Interviewer: The target is the C-type lectin domain of human lymphocyte antigen 75: YLNNLYKIIPKTLTWHSAKRECLKSNMQLVSITDPYQQAFLSVQALLHNSSLWIGLFSQDDELNFGWSDGKRLHFSRWAETNGQLEDCVVLDTDGFWKTVDCNDNQPGAICYY

The starting binder is an antibody Fv: VH: QVQLVQSGAEVKKPGSSVKVSCKASGYTFKFDLVHWVRQAPGQGLEWMGEIFPGDRETDYNQRFKGRVTITADESTSTAYMELSSLRSEDTAVYYCARMTDFPGAGFDIWGQGTLVTVSS VL: DIVMTQTPLSLSVTPGQPASISCRSSQSLPNDGPNYHVHWYLQKPGQSPQLLIYEGLRVTSGVPDRFSGSGSGTDFTLKISRVEAEDVGVYYCMQLTHNHYTFGQGTKLEIK

Co-folded model of the target and the binder:
């Protein structure tokens, strides 16, 4: 909603509810596949002062993260992690990707076309 | 092979209820919407409602005035549609259909349909 | 409630000739950037419906390129450039707006 390609849903949501909200808006949870896209979205997360759900998740073991829209995972911006890995991912206000329990509530989500 | 397989045909009396199942395979059930659509003999298609199995949120066509209940069981990848207070006008083929998360996709996969006949 | 009105309700077409089916909504349908929220389905005799065209314009994978969709606002059209015997059945348009889905009444296509 700051441009025609992306929409931020400013609702407290679980990951699955975020995916449903994007789907019902005829959009997808965002896949972040290049550094220019990452830079733009990092600024949005900072401006909203919110961690935001993105489309990255692990369905089987914790080593198999993939984008929910089927795009290839080759670019990444992982935070350094020294704790337990969870199956779902947010873009945090510091611009890093952090794993979070899929059933936790986050203050929003990023959808795109 | 993505598919939706529905329960078999049913014959019901007026005033009773019917519950039709829709078992999904070949895709991640909790990530896509499941819709229910019916078709009376010789008539067109009518949307009944939807469920998102990932969070179990539903939305219904108000024409059924709370007679329809849609549920999902993630562990069996199965959606259900229950229609209560049946009337002869509810005689129809009932379909389940999938809507996935790529932009603007319609109902891309349909079940085979379940004939429900309501007669005294 | 958005009513979708199809015309004609029945077509009889000689093989190899074009066909055109219109779908009109009772109110202007929103266009969210690249997409119209209109879809077209074919239900062949004895079968479940199948998706032909999504977002008003885009041909579903595996659908022949003789099918096309167009339209905006209230008026949407499905065209078949050359009708074949396998195209017989009932064609439905569908709109989705604000979590509500309505179908047109259907257009039966027959070979003459």
């Amino acid at each position: 909603y700051l441009n025609n390609l992306y929409k931020i849903i400013p609702k407290t949501l679980t990951w699955h509810s975020a995916k449903r909200e994007c789907l019902k808006s005829n959009m997808q949870l965002v896949s972040i596949t290049d550094p220019y896209q990452q830079a733009f979205l990092s600024v949005q997360a900072l401006l909203h002062n919110s961690s935001l759900w993105i489309g990255l998740f692990s369905q089987d073991d914790e080593l198999n993260f993939g984008w929910s829209d089927g795009k290839r995972l080759h670019f990444s911006r992982w935070a350094e992690t020294n704790g337990q890995l969870e199956d779902c991912v947010v873009l945090d206000t510091d611009g890093f990707w952090k794993t979070v329990d899929c059933n936790d509530n986050q203050p929003g989500a990023i959808c795109y076309y | 092979q993505v598919q939706l397989v529905q329960s078999g045909a049913e014959v019901k009396k007026p005033g009773s209820s019917v519950k039709v199942s829709c078992k999904a395979s070949g895709y991640t059930f909790k990530f896509d919407l499941v819709h229910w659509v019916r078709q009376a003999p010789g008539q067109g298609l009518e949307w009944m409602g939807e469920i998102f199995p990932g969070d179990r949120e539903t939305d219904y066509n108000q024409r059924f005035k709370g007679r329809v209940t849609i549920t999902a069981d993630e562990s069996t990848s199965t959606a259900y549609m229950e229609l209560s207070s049946l009337r002869s006008e509810d005689t129809a083929v009932y379909y389940c259909a999938r809507m996935t998360d790529f932009p603007g996709a319609g109902f891309d996969i349909w079940g085979q349909g379940t004939l429900v006949t309501v007669s005294s | 409630d958005i009513v979708m009105t199809q015309t004609p309700l029945s077509l009889s077409v000689t093989p190899g000739q074009p066909a055109s089916i219109s779908c009109r909504s009772s109110q202007s349908l929103p266009n969210d950037g690249p997409n119209y929220h209109v879809h077209w389905y074919l239900q062949k005799p004895g079968q479940s419906p199948q998706l032909l065209i999504y977002e008003g314009l885009r041909v579903t994978s595996g659908v022949p390129d003789r099918f096309s969709g167009s339209g905006s606002g209230t008026d949407f059209t499905l065209k078949i450039s050359r009708v074949e015997a396998e195209d017989v059945g009932v064609y439905y348009c569908m709109q989705l707006t604000h979590n509500h889905y309505t179908f047109g009444q259907g257009t039966k296509l027959e070979i003459k």

Where do they meet?

Designer: Mainly along the target's helix from Trp15 to Lys24, where Leu23 sits among the basic Lys19, Arg20 and Lys24. Loop residues such as Asn26, Gln28 and Phe57 extend the site, along with Tyr113 on a strand. Antibody residues carry H: or L: for heavy or light, numbered sequentially along each chain; target residues have no prefix. All structures and outcomes here are computed predictions, judged at the interface, rather than measurements.

Interviewer: What does L:Y101R do?

Designer: The score is about level, so the starting design remains the running best. L:Tyr101 only grazes Lys24, and arginine merely brushes Leu23, Lys24 and Asn26.

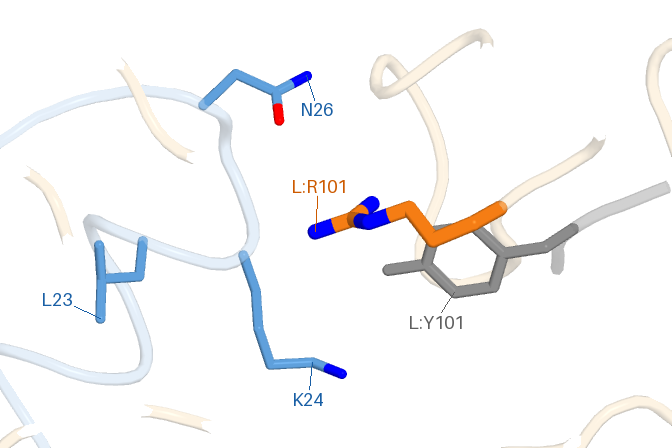
L:Y101R, with the old side chain gray, the new one orange, and target Leu23, Lys24 and Asn26 blue. The close-ups each come from a single predicted structure, whose polar contacts are dashed; the text counts only contacts that most of the models share.

Interviewer: And H:P103G?

Designer: Predicted binding hardly changes, and proline stays. Glycine gives up the contact with Tyr113, while H:Phe102 settles against Asp69 and H:Ala105 against Asn26, perhaps compensating.

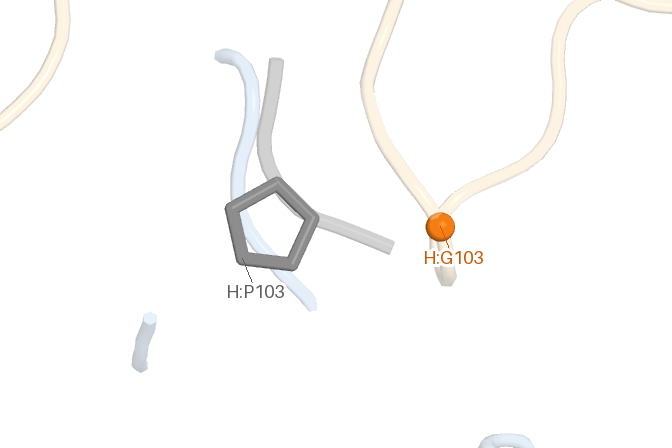
H:P103G, with the old binder laid onto the new pose.

Interviewer: What about H:F52D, in CDR-H2?

Designer: It is predicted to weaken binding greatly. H:Phe52 lies across His16, Lys19, Arg20 and Leu23; with aspartate, no reliable pose emerges. A small charged group probably cannot replace that broad contact, even beside basic residues.

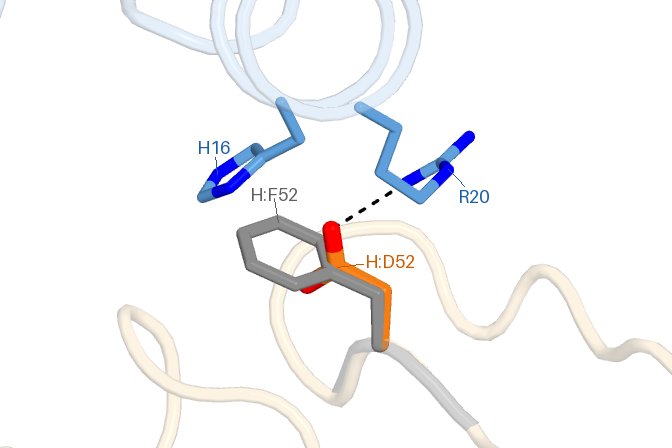
H:F52D near His16 and Arg20, with the poses overlaid.

Interviewer: How does L:N35R fare?

Designer: The modelled interaction gets stronger, making this the running best. Asparagine in CDR-L1 scarcely reaches Tyr113. Arginine rests against Tyr113 and Asn26 and hydrogen-bonds to the Asn26 backbone, so its length and polar tip both seem useful.

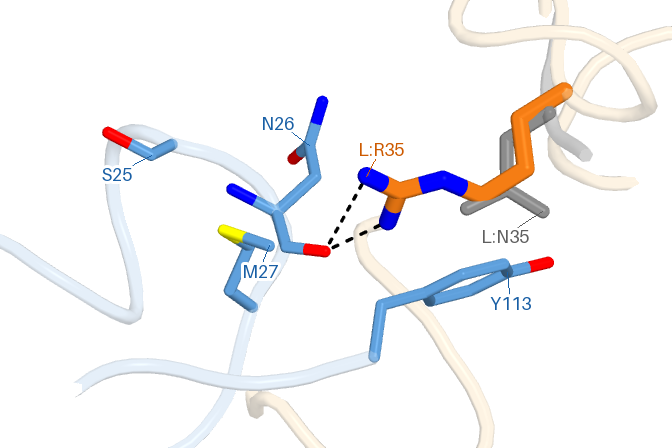
L:N35R beside Ser25, Asn26, Met27 and Tyr113.

Interviewer: And H:G54N/H:A105H?

Designer: That candidate is far inferior by the score. H:Gly54 sat at the edge of His16 and H:Ala105 against Asn26. Larger side chains may crowd the interface, but the new pose is too uncertain to tell.

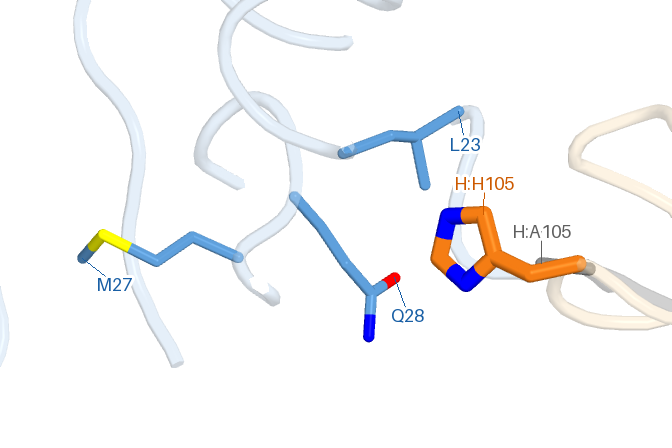
H:A105H near Leu23, Met27 and Gln28, with the poses overlaid.

Interviewer: What happens with H:F31E/H:D55W?

Designer: The modelled interaction gets much weaker, with no dependable pose. H:Phe31 covered Trp15, His16, Lys19 and Phe57, while H:Asp55 hydrogen-bonded to Ser17 and formed a salt bridge with Arg20. Putting a charge on the aromatic patch or removing Arg20's partner could each be costly.

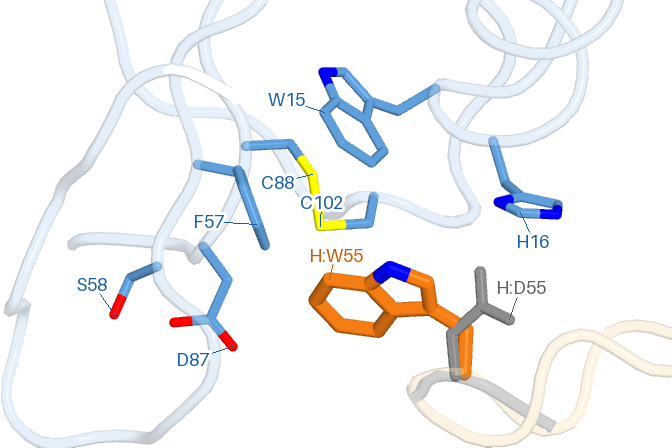
H:D55W in overlaid poses, with target residues including Trp15, His16 and Phe57.

Interviewer: And H:F52D/L:N99W?

Designer: Together they are predicted to weaken binding. In a shifted pose, aspartate pairs with Arg20 but loses the ring's contacts with His16, Lys19 and Leu23. Tryptophan covers Arg20, Leu23 and Lys24, where asparagine only skimmed Lys24. The H:Glu50 salt bridge to Lys24 also goes, and the losses apparently outweigh the gains.

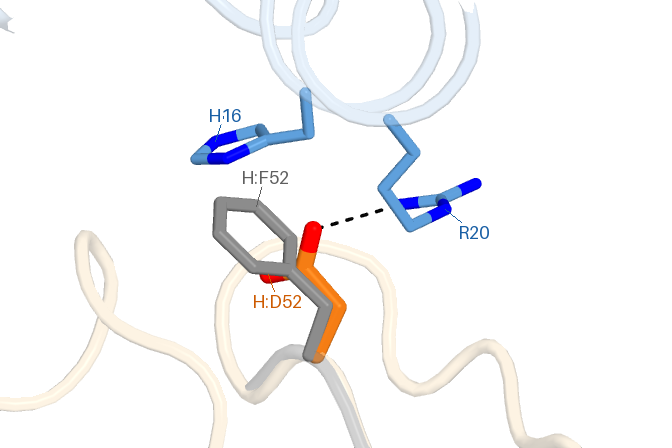
H:F52D beside His16 and Arg20, with the old binder laid onto the new pose.

Interviewer: What about H:T28I/H:M99Q?

Designer: It is superior by the score and becomes the running best. Threonine hardly reached Gln59, whereas H:Ile28 leans on Phe57, a natural hydrophobic pairing. H:Gln99 sits against Leu23, which methionine by now only grazed. Either mutation, or both, could be responsible.

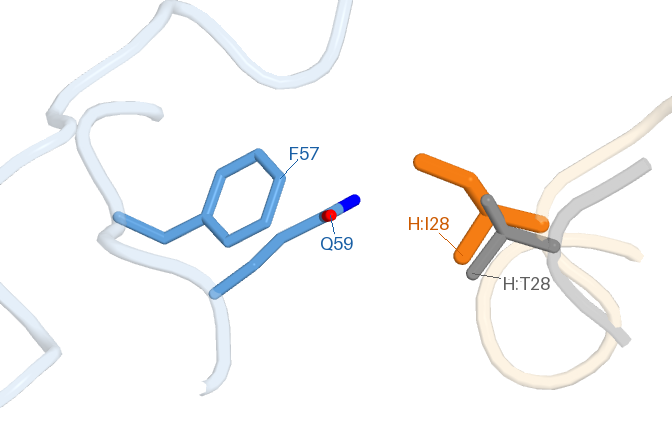
H:T28I beside Phe57 and Gln59.

Interviewer: How does H:L33A/L:R35F compare?

Designer: Predicted binding weakens sharply, and the antibody cannot be placed reliably. Alanine shortens a side chain that met Leu23, and phenylalanine cannot supply arginine's hydrogen bond to the Asn26 backbone. Both are plausible causes.

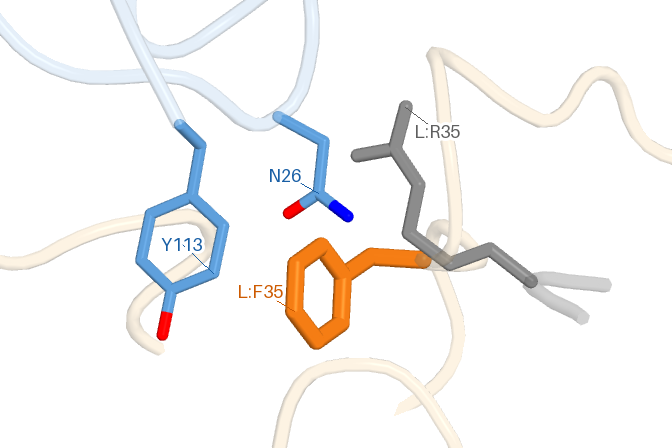
L:R35F beside Asn26 and Tyr113.

Interviewer: And H:D101E/L:R35M?

Designer: By the score, it is far inferior. Glutamate keeps the Lys19 salt bridge but leaves Leu23, hydrogen-bonding to Ser68 and the Asp69 backbone. Methionine touches Asn26 and Tyr113 without arginine's hydrogen bond. That loss or the altered CDR-H3 contacts may explain it.

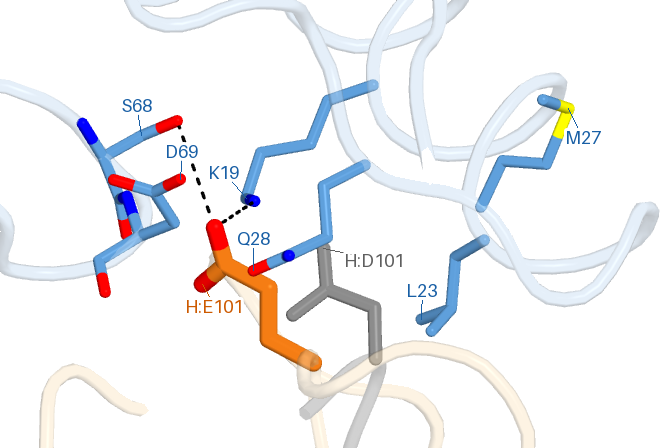
H:D101E among Lys19, Leu23, Gln28, Ser68 and Asp69.

Interviewer: What does H:D101N do by itself?

Designer: The modelled interaction gets weaker. Asparagine gains hydrogen bonds to the Leu23 and Met27 backbones but forfeits the Lys19 salt bridge. Since the side chains are similar in size, the charge probably matters more than those added bonds.

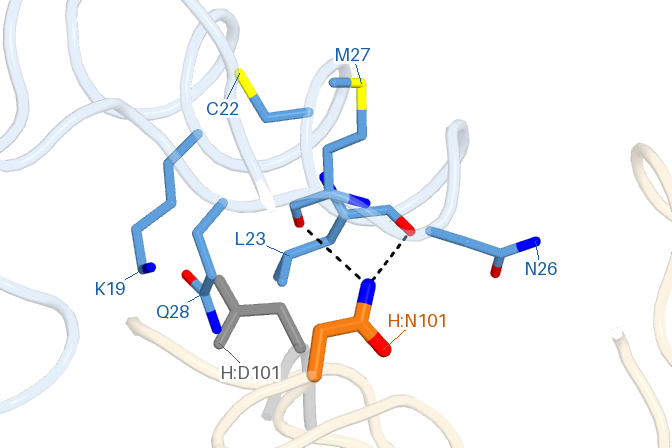
H:D101N among Lys19, Leu23, Asn26, Met27 and Gln28.

Interviewer: And H:F52Y?

Designer: It is predicted to weaken binding severely. Tyrosine still lies on His16, Lys19 and Arg20 and adds a hydrogen bond to His16, so its own contacts don't explain the drop. H:Phe31 and H:Gln99 lose some packing, suggesting that accommodating the hydroxyl disturbs the fit elsewhere.

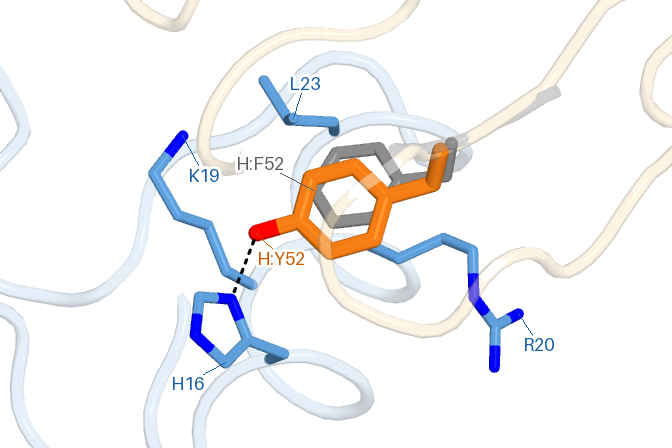
H:F52Y beside His16, Lys19, Arg20 and Leu23.

Interviewer: What comes of H:G54S/H:F102Y/L:R35F?

Designer: A much weaker modelled interaction. Serine gains a hydrogen bond to His16, but H:Tyr102 loses the contact with Gln28, and L:Phe35 keeps Tyr113 without bonding to Asn26. Each candidate replacing L:Arg35 has fared badly, though always with other mutations present.

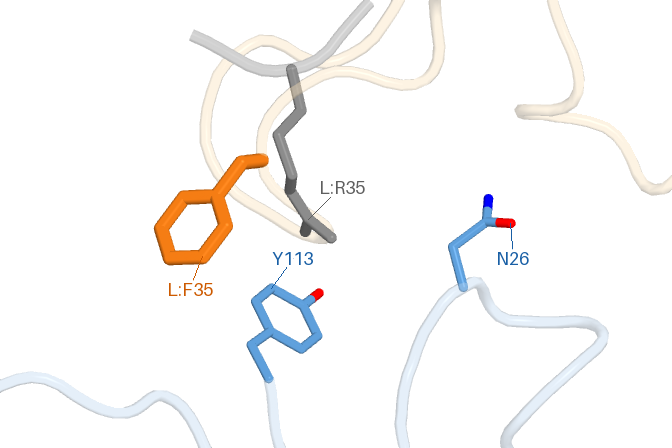
L:R35F with Asn26 and Tyr113.

Interviewer: And L:H37F?

Designer: It roughly ties with the running best and is not kept. Phenylalanine rests on Asn26 as histidine did, minus the hydrogen bond, which therefore seems dispensable.

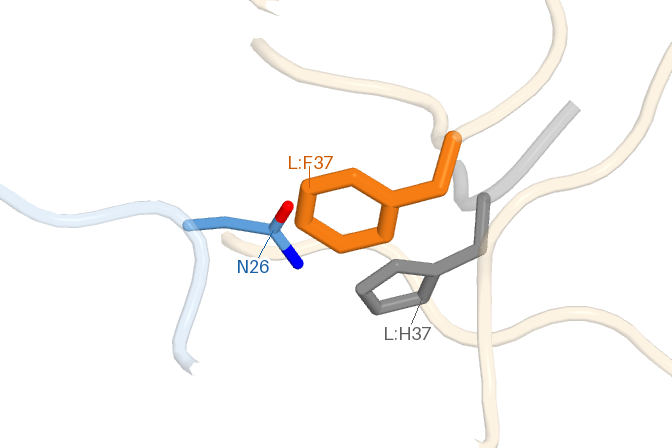
L:H37F beside Asn26.

Interviewer: What about H:K30T/H:F31H/L:N99D?

Designer: This is predicted to strengthen binding, and all three carry forward. H:His31 retains the ring contacts with Trp15, Lys19 and Phe57 and the backbone hydrogen bond to Lys19, but leaves His16 and Ser68. H:Thr30 draws back from His16 and L:Asp99 from Lys24, while H:Ile28 gains Gln59. The contacts don't clearly explain the improvement; a more negative binder may suit this basic helix.

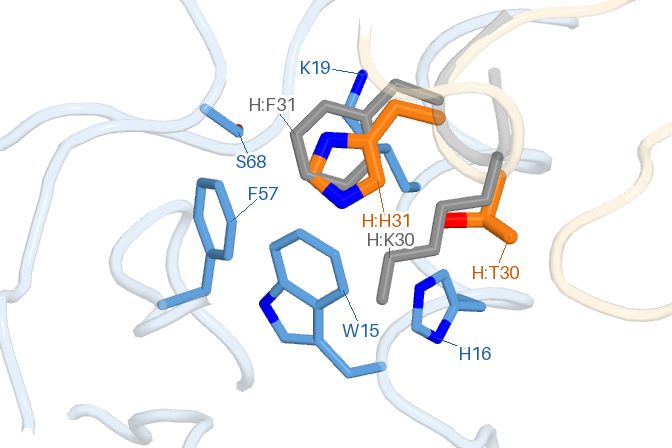
H:K30T/H:F31H among Trp15, His16, Lys19, Phe57 and Ser68.

Interviewer: How does H:H31L/H:D32Y/L:D99W do?

Designer: It is inferior by the score. Leucine keeps Trp15 and Phe57 but loses Lys19. The aspartates lay at the fringes of Lys19 and Lys24, and neither aromatic replacement finds a lasting contact. Lost charge may contribute, as may H:Leu33 and H:Gln99 slipping off Leu23.

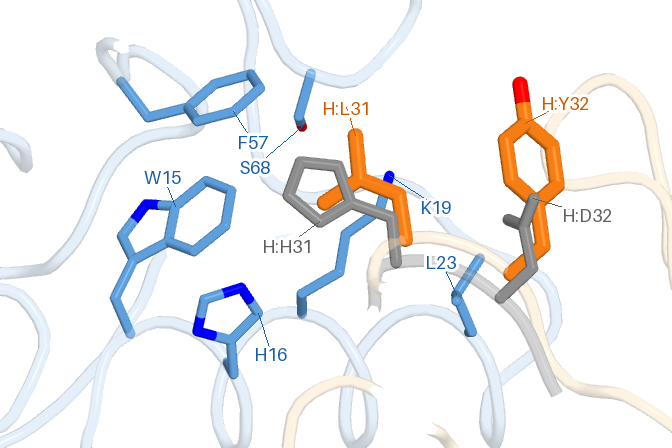
H:H31L/H:D32Y among Trp15, His16, Lys19, Leu23, Phe57 and Ser68.

Interviewer: And L:H37S?

Designer: Predicted binding is essentially unchanged, so histidine stays. Serine nearly lets go of Asn26, while L:Pro34 meets Tyr113 and L:His98 hydrogen-bonds to Lys24, possibly offsetting the loss.

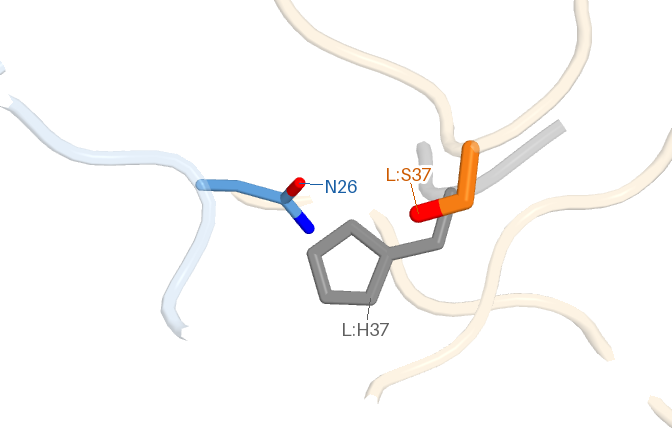
L:H37S beside Asn26.

Interviewer: Which design is best overall?

Designer: The one carrying H:T28I/H:K30T/H:F31H/H:M99Q/L:N35R/L:N99D. It is far superior to the start by the score, with a confidently predicted interface: VH: QVQLVQSGAEVKKPGSSVKVSCKASGYIFTHDLVHWVRQAPGQGLEWMGEIFPGDRETDYNQRFKGRVTITADESTSTAYMELSSLRSEDTAVYYCARQTDFPGAGFDIWGQGTLVTVSS VL: DIVMTQTPLSLSVTPGQPASISCRSSQSLPNDGPRYHVHWYLQKPGQSPQLLIYEGLRVTSGVPDRFSGSGSGTDFTLKISRVEAEDVGVYYCMQLTHDHYTFGQGTKLEIK

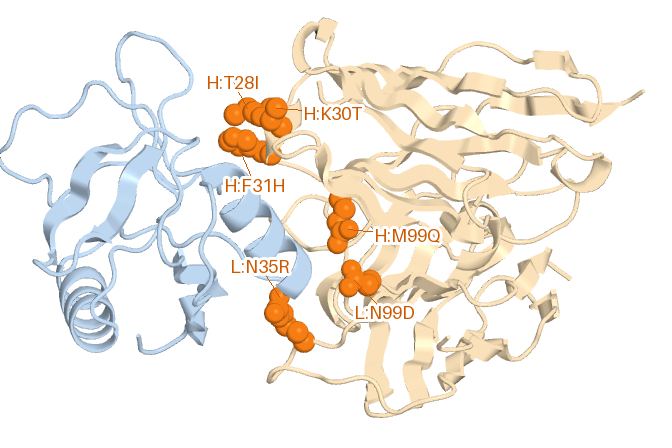
The final complex, with the target pale blue, the binder pale orange and the changed side chains as orange spheres.

Interviewer: So what does this target want from a binder?

Designer: The predictions favor a nonpolar ring on the helix, H:Phe52, with acidic partners for the basic residues: H:Asp101 for Lys19, H:Asp55 for Arg20 and H:Glu50 for Lys24. Of those salt bridges, only the first is supported by a single mutation. At Asn26 and Tyr113 they favor a long hydrogen-bond donor, L:Arg35.

Combined mutations suggest, less firmly, a ring like H:His31 against Trp15 and Phe57, a hydrophobic H:Ile28 beside it, and H:Leu33 and H:Gln99 covering Leu23. L:His37, L:Tyr101 and H:Pro103 tolerate the substitutions tried.

The predictions argue against aspartate or even tyrosine in place of H:Phe52, against neutralizing H:Asp101, and tentatively against enlarging H:Gly54. They favor preserving the existing fit and charge pairing over adding hydrogen bonds at their expense.